Interviewer: The target is bacterial small ribosomal subunit protein uS19: MARSLKKGPFADDHLLKKVDEAIAKNSRKPIKTWSRRSTIFPQFVGLTFLVHNGKIFNEVYVTDDMVGHKLGEFSPTRTYHGHGKDKAKK

The starting antibody Fv is: VH: EVQLVQSGAEVKKPGSSVKVSCKASGYTKTAFWLHWVRQAPGQGLEWIGEIRSDKDKTKYNQKFKDRATLTVDKSTSTAYMELSSLRSEDTAVYYCARIGTYPSVIIDYVWGQGTLVTVSS VL: DIQMTQSPSSVSASVGDRVTITCKASQSIDYIDAWYQQKPGKSPKLLIYKDKSLESGVPSRFSDSGSGTDFTLTISSLQPEDFATYFCQQIIYYPFTFGGGTKVEIK

Folding the sequences together gives this model.
């Protein structure tokens, strides 16, 4: 089995362990994580993650089309729209 | 508030199929899991499966996977549960429900009113 | 599948009584996800969710306890509106399973 000369996609070991445990136990329990930088691997499909965005955990259900992206892409850290404007309207 | 409104009671013959609808009303701006659960007369609750409100992704109780089909029509905010090859033991009240868990910040436990399906000759 | 064995199946009680309902899981689970109250002709109503994470909106007379396989719902002083059937639920492992129910009746 040949290893790529480039670094492969990254995922934190502690996240992968949680994913392996969830799969082995047929667990539906959302996987809480701060690992925004981890790549979504094929075995993540069908699992639910609670991904921290700096303030709160956002629920991320992983589908086929999300494979190869990073978890953090689905739990944005910041929005321009509406945050300050919604308060100001009061 | 979010409400789940189900289709009316149905009487079916053995071997036929039933399709129960569940319409979400109120604000539902984020995707959620919708669950189907049934309750036979005088009995406990039995989970049939779940479907994502924004995608056609499902998970079934293995007991039902060959007979149950869950679908969603996003344009009408309506979910459907179809159960085929009906038998008398399928007589039950069928519920659609949102069932939330930790670590959801928002408590989101909402049940439809139930749909009685009676299977008799 | 995780079986949730609930006992007793029924109990006759008076207003003011202490009522204890147990659920036993066939395998170890982290917690009971929810306890539901159901009145005749009505859909289940959430009573308690997650015994160790978030406790809000639950009347103080209701409490739950337990871990592993053994879990308990307690009503410390039964009120007239508490006569109903109670179910435990787990959603940690597929398929989701419920206890068989405990009917709390007027003595």
């Amino acid at each position: 089995m040949a290893r790529s000369l480039k670094k492969g996609p990254f995922a934190d070991d502690h996240l992968l362990k949680k994913v392996d445990e969830a799969i082995a136990k047929n667990s539906r329990k959302p996987i809480k994580t701060w690992s925004r930088r981890s790549t979504i691997f094929p075995q993540f499909v069908g699992l639910t993650f609670l991904v921290h965005n700096g303030k709160i955990f956002n629920e991320v259900y992983v589908t086929d089309d999300m494979v190869g992206h990073k978890l953090g892409e689905f739990s944005p850290t910041r929005t321009y729209h509406g945050h300050g404007k919604d308060k100001a309207k009061k | 508030e979010v409400q789940l409104v189900q289709s009316g009671a149905e009487v079916k013959k053995p071997g036929s199929s039933v399709k129960v609808s569940c319409k979400a009303s109120g604000y539902t701006k984020t995707a959620f899991w919708l669950h189907w659960v049934r309750q036979a007369p005088g009995q406990g609750l039995e989970w049939i499966g779940e479907i994502r409100s924004d995608k056609d992704k499902t998970k079934y109780n293995q007991k039902f996977k060959d007979r149950a089909t869950l679908t969603v029509d996003k344009s009408t905010s309506t979910a459907y549960m179809e159960l085929s090859s009906l038998r008398s033991e399928d007589t039950a009240v069928y519920y659609c429900a949102r069932i939330g868990t930790y670590p959801s910040v928002i408590i989101d436990y909402v049940w439809g009113q139930g749909t009685l399906v009676t299977v008799s000759s | 599948d995780i079986q949730m064995t609930q006992s007793p199946s029924s109990v006759s009680a008076s207003v003011g009584d202490r009522v204890t309902i147990t659920c036993k899981a066939s395998q170890s689970i982290d917690y009971i996800d929810a306890w539901y109250q159901q009145k005749p002709g009505k859909s289940p109503k959430l009573l308690i969710y997650k015994d160790k994470s978030l406790e809000s909106g639950v009347p103080s007379r209701f409490s739950d306890s337990g871990s592993g396989t053994d879990f308990t719902l307690t009503i410390s002083s039964l009120q007239p509106e508490d006569f109903a059937t109670y179910f435990c639920q787990q959603i940690i492992y597929y398929p989701f399973t419920f206890g068989g129910g405990t009917k709390v009746e007027i003595k």

How does it sit?

Designer: These structures and outcomes are predictions, with no measurements behind them. Numbering runs sequentially along each chain.

The light chain lies along the target's N26 to K29 loop. Target R28 forms a salt bridge with heavy-chain E50 and rests against light-chain Y94 and F96, while target K29 pairs with light-chain D30. Heavy-chain W33 and R52 meet target Y61 on a strand.

Interviewer: What happens with heavy-chain E50W, R52Y and Y102F plus light-chain Y94Q?

Designer: The design ranks worse than the start. Tryptophan cannot replace E50's salt bridge to target R28, and glutamine lacks the ring that lay against target N26 and R28. Either loss could matter, but no reliable pose emerges and the substitutions cannot be separated.

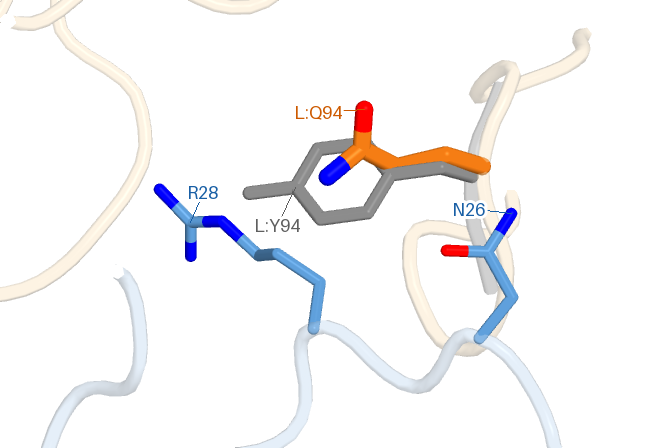
Light-chain Y94Q is overlaid on the earlier pose, with the old side chain gray, the new orange, and target N26 and R28 blue. Dashes in these pictures mark polar contacts in a single prediction; the text follows the consensus of the predictions, so the two can differ.

Interviewer: And heavy-chain E50I with P103L?

Designer: Predicted binding is reduced, so the start remains the current lead. The acid facing target R28 goes again, along with the proline touching target P30 and L50. Where the replacements settle is uncertain.

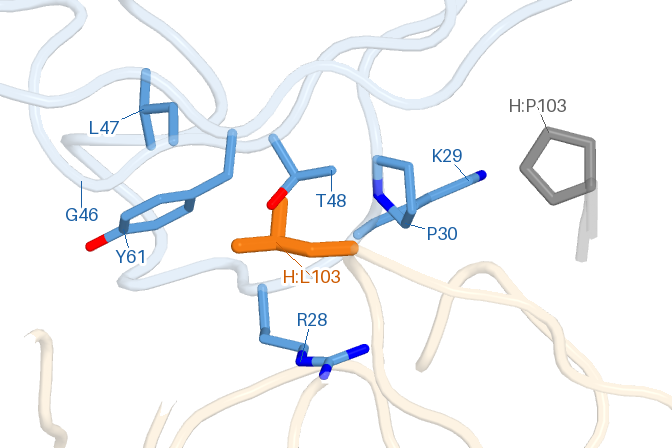
Heavy-chain P103L is overlaid on the earlier pose near target P30, T48 and Y61.

Interviewer: What about light-chain I92D alone?

Designer: It ranks better and becomes the current lead. Aspartate keeps the backbone hydrogen bond with target R28 and the packing against K29, adding backbone-mediated bonds to target S27 and K29. The pose shifts: heavy-chain Y102 reaches target L50, and heavy-chain P103 leaves target P30. An acid plausibly suits this basic loop, although it forms no salt bridge.

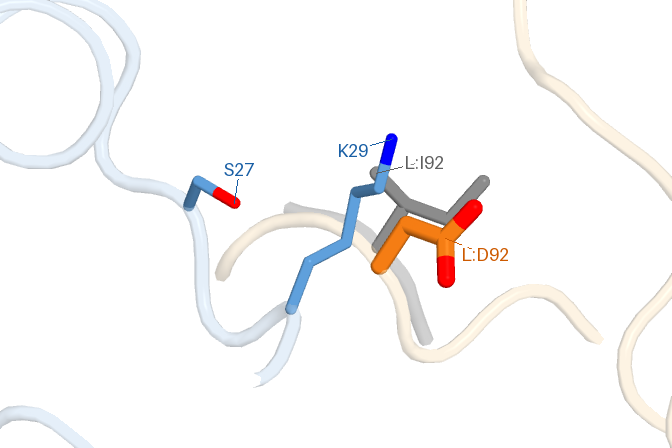
Light-chain I92D appears with target S27 and K29.

Interviewer: How do heavy-chain R52Y and T101L fare?

Designer: The modelled interaction gets much weaker. In the current lead, R52 lies against target Y61 and T101 only grazes target E59. The variant cannot be placed reliably, so contacts do not explain the drop.

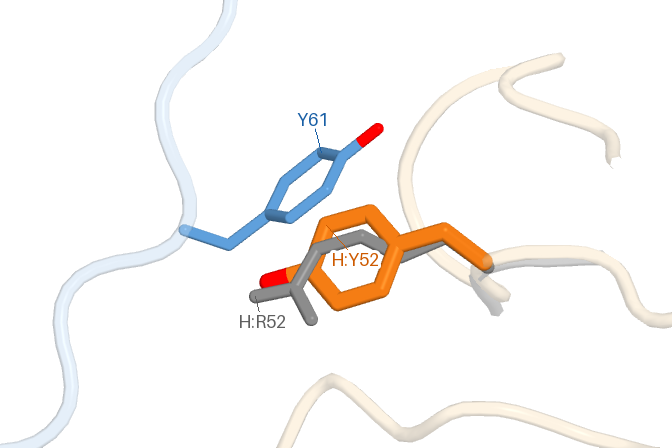
Heavy-chain R52Y is overlaid on the earlier pose beside target Y61.

Interviewer: And light-chain F96W?

Designer: It is far inferior by the score. Phenylalanine sits against target R28, and the larger indole may crowd that arginine. Without a dependable pose, that remains an inference.

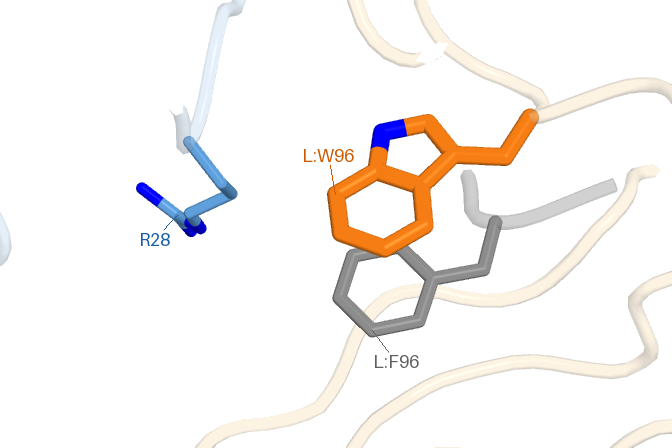
Light-chain F96W is shown with target R28.

Interviewer: What does light-chain D92K do?

Designer: Predicted binding is reduced, and aspartate stays. The new contacts are unresolved, but lysine brings positive charge to a position beside target R28 and K29, so repulsion is a reasonable explanation.

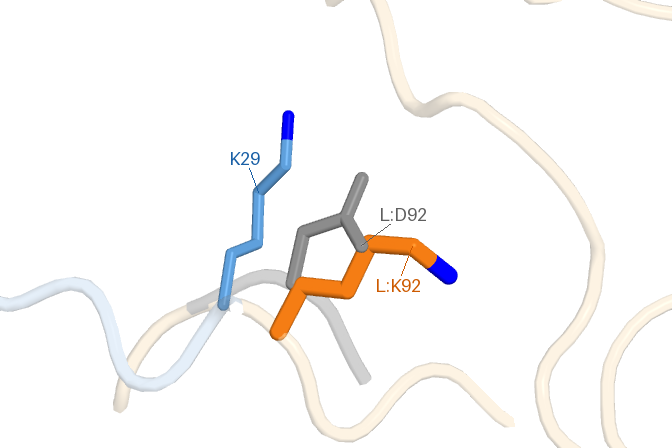
Light-chain D92K appears beside target K29.

Interviewer: What about heavy-chain I99Q with light-chain F96V?

Designer: This design ranks far better, and both substitutions carry forward. Isoleucine had no steady contact, whereas glutamine hydrogen-bonds to target R28. Valine hardly reaches that arginine, which gains a hydrogen bond from heavy-chain H35 and loses one from light-chain Y94. Heavy-chain R52 also gains a salt bridge to target E59, and heavy-chain K55 meets target Y61. Removing the ring may let the arginine reach polar partners, but neither substitution is isolated.

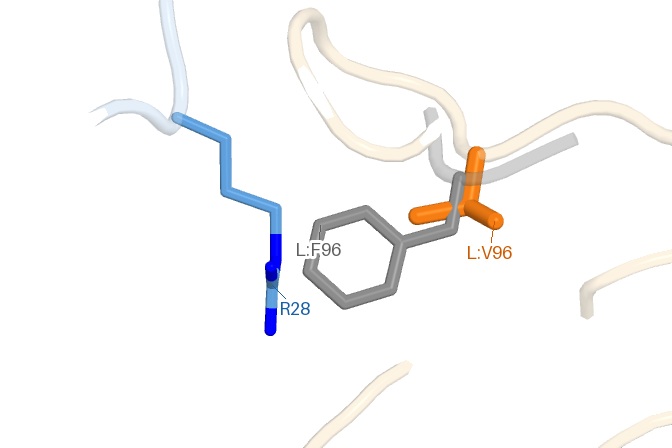
Light-chain F96V is drawn with target R28.

Interviewer: And heavy-chain E50D with light-chain Y31F, Y93D and V96I?

Designer: Predicted binding is greatly reduced, with no trustworthy pose. The shorter acid at 50 may fall short of target R28. Replacing Y93 removes a side chain that covers target K25, S27 and K29 and hydrogen-bonds to K29. The other two positions had little contact, though that does not clear them.

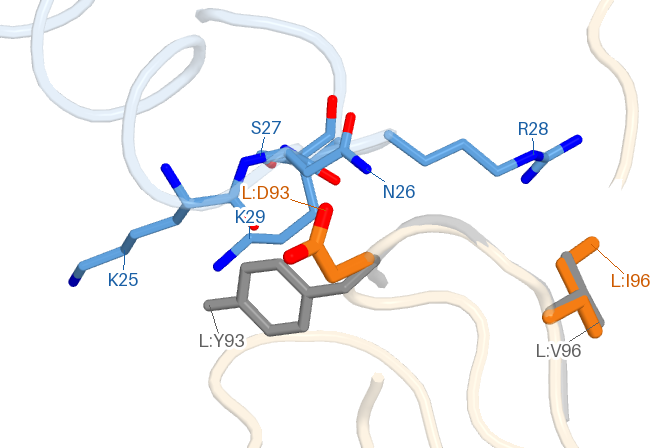
Light-chain Y93D and V96I are overlaid on the earlier pose along target K25 to K29.

Interviewer: How about heavy-chain E50Y, R52E and K55L with light-chain Y94T?

Designer: It ranks far below the current lead. The charges pairing with target R28 and E59 are removed and reversed, respectively, and threonine offers target N26 to R28 less surface than tyrosine. These are likely costs, though the new placement is uncertain.

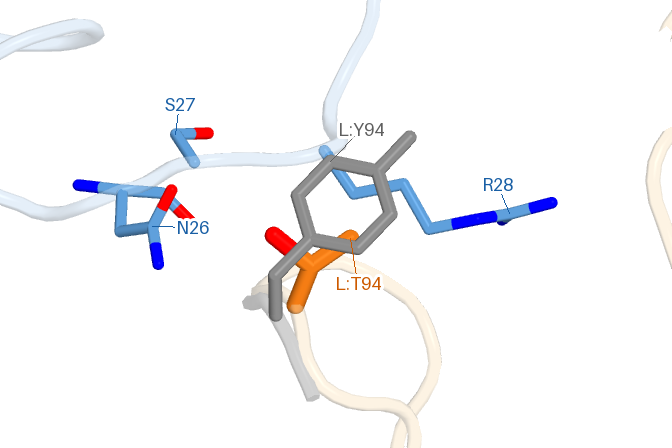
Light-chain Y94T is overlaid on the earlier pose by target N26, S27 and R28.

Interviewer: What comes of heavy-chain W33L and T101L?

Designer: The modelled interaction gets far weaker. Both leucines touch target Y61, with position 101 leaving target E59 as the pose shifts. Light-chain I91 and V96 gain contacts with target R28, but heavy-chain H35 loses its hydrogen bond there. Heavy-chain R52 loses its salt bridge, and heavy-chain Y102 leaves target F57. The gains apparently fail to compensate.

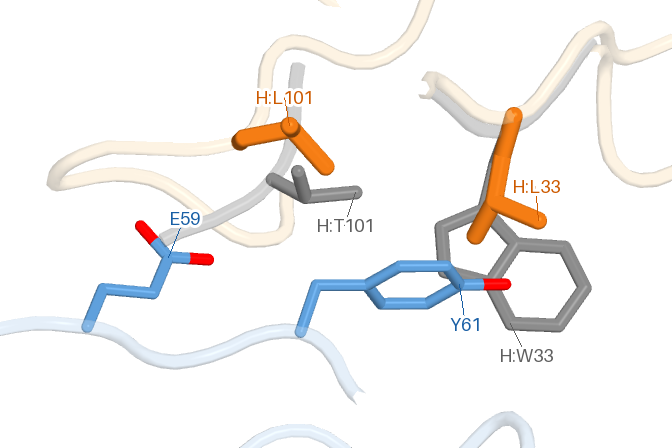
Heavy-chain W33L and T101L appear with target E59 and Y61, the old binder overlaid on the new pose.

Interviewer: And heavy-chain R52Y, Q99E and T101L with light-chain D92L?

Designer: That is far inferior by the score. Locally it looks reasonable: E99 forms a salt bridge with target R28, Y52 and L101 touch target Y61, and L92 retains backbone bonding to the loop. However, the bridge to target E59 disappears, and the shifted pose takes heavy-chain K55 off target Y61 and heavy-chain Y102 off target L50 and F57. Losing the acid at 92 may contribute, but the contacts identify no single cause.

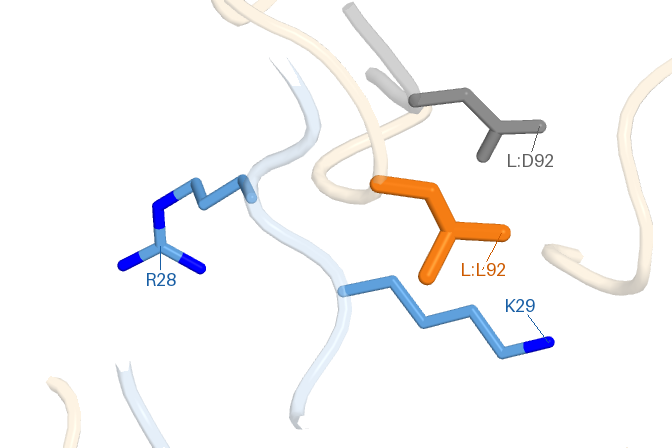
Light-chain D92L is shown with target R28 and K29.

Interviewer: What about heavy-chain E50M and K59L with light-chain Y31F and Y94R?

Designer: It ranks far worse, and its pose is unresolved. Target R28 loses its acidic partner while a neighbouring ring gives way to a positive charge, probably an unfavourable combination. Neither of the other positions had steady contact.

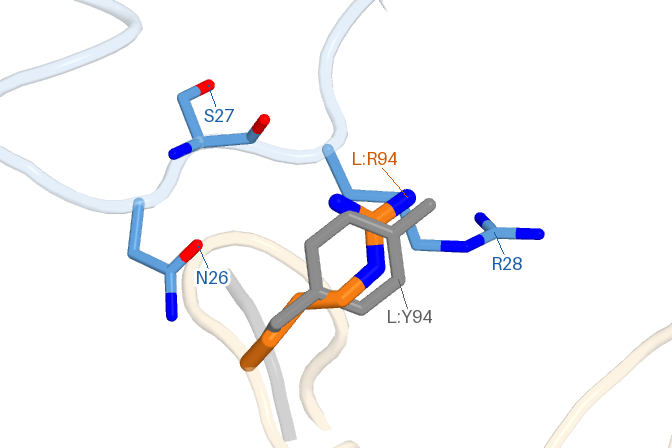
Light-chain Y94R is overlaid on the earlier pose near target N26, S27 and R28.

Interviewer: How do heavy-chain R52Y, K55S and K57I with light-chain I91A fare?

Designer: Predicted binding is improved, making this the current lead. Where K57 touched target Y61, isoleucine spreads across target V45, G46, Y61 and T63. Y52 covers target Y61 and T63 without arginine's salt bridge, S55 largely withdraws, and A91 settles against target R28. The pose shifts, taking heavy-chain T101 off target E59 and heavy-chain Y102 off target L50 and F57. Broader nonpolar packing may outweigh those losses. Since R52Y also appears in poorer designs, it earns no separate credit.

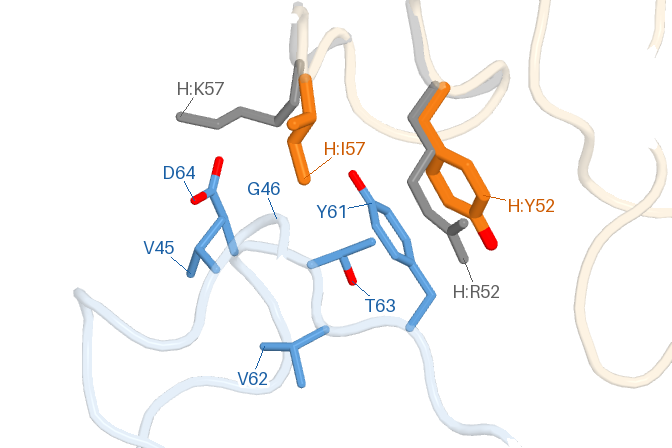
Heavy-chain K57I and R52Y appear with target V45, G46, Y61 and T63, the old binder overlaid on the new pose.

Interviewer: And heavy-chain S55D with Y102H?

Designer: The modelled interaction gets weaker. Aspartate hydrogen-bonds to the backbone of target D64, but brings two negative charges close. Histidine loses tyrosine's contact with target N58 and E59, and heavy-chain I57 slips off target G46 as the pose moves. Repulsion, lost packing or both could be responsible.

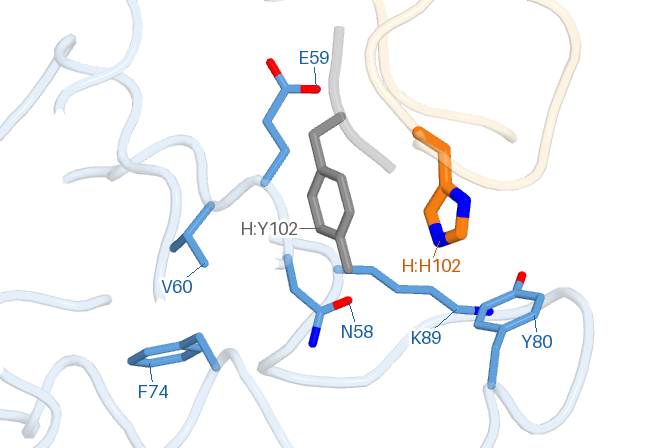
Heavy-chain Y102H is shown with target residues including N58, E59 and V60.

Interviewer: What about light-chain D92Y and Y93L?

Designer: Predicted binding is sharply reduced. No clear pose emerges, but the basic loop loses a neighbouring acid, and leucine's side chain cannot reproduce Y93's hydrogen bond to target K29. Both losses may count.

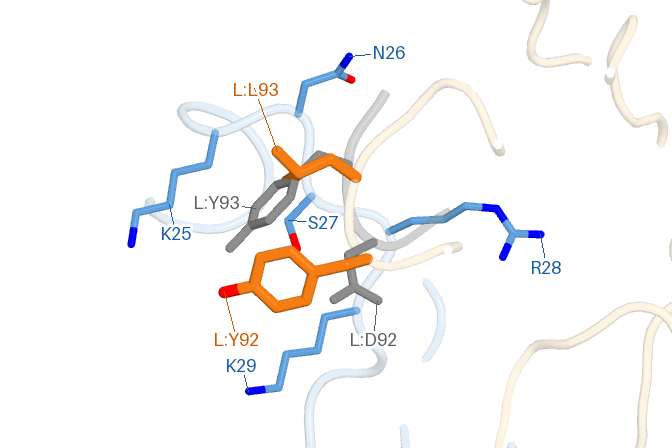
Light-chain D92Y and Y93L appear along target K25 to K29.

Interviewer: And heavy-chain W33L with L34M?

Designer: Predicted binding is essentially unchanged, so the current lead stays. Leucine touches target Y61 as tryptophan did, position 34 still has no steady contact, and heavy-chain I57 loses target G46. In this setting, a smaller hydrophobic residue seems adequate at 33.

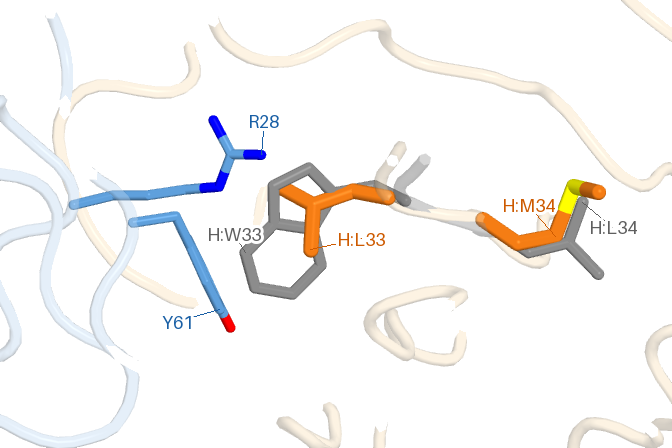
Heavy-chain W33L and L34M are drawn with target R28 and Y61.

Interviewer: Which design is best overall?

Designer: The one carrying heavy-chain R52Y, K55S, K57I and I99Q with light-chain I91A, I92D and F96V. It ranks far better than the start, and its interface is confidently predicted.

Its sequence is: VH: EVQLVQSGAEVKKPGSSVKVSCKASGYTKTAFWLHWVRQAPGQGLEWIGEIYSDSDITKYNQKFKDRATLTVDKSTSTAYMELSSLRSEDTAVYYCARQGTYPSVIIDYVWGQGTLVTVSS VL: DIQMTQSPSSVSASVGDRVTITCKASQSIDYIDAWYQQKPGKSPKLLIYKDKSLESGVPSRFSDSGSGTDFTLTISSLQPEDFATYFCQQADYYPVTFGGGTKVEIK

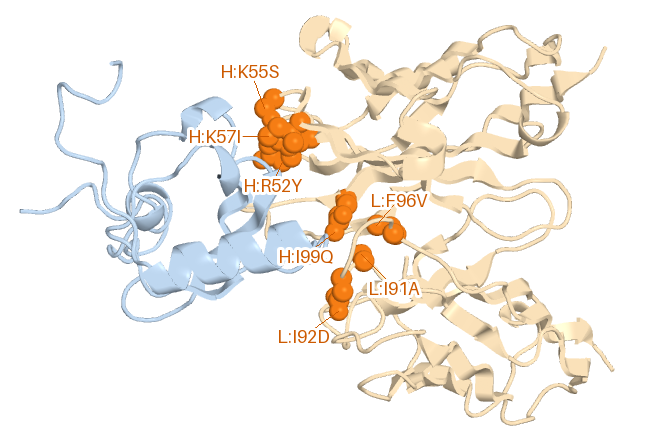
The final complex shows the target pale blue, the binder pale orange, and side chains differing from the start as orange spheres.

Interviewer: What does this target want from a binder?

Designer: The predictions favor polar partners for target R28, namely heavy-chain E50 and Q99, with small side chains at light-chain 91 and 96. Along that basic loop, they favor acidic light-chain D30 and D92 and aromatic Y93 and Y94. Around target Y61, they favor hydrophobic or aromatic residues at heavy-chain 33, 52 and 57, with heavy-chain Y102 against target N58 and E59.

Single substitutions argue against lysine at light-chain 92 and tryptophan at light-chain 96. Combined substitutions argue, less directly, against replacing heavy-chain E50 or light-chain Y93 and Y94, putting leucine at heavy-chain 101, or placing an acid beside target D64.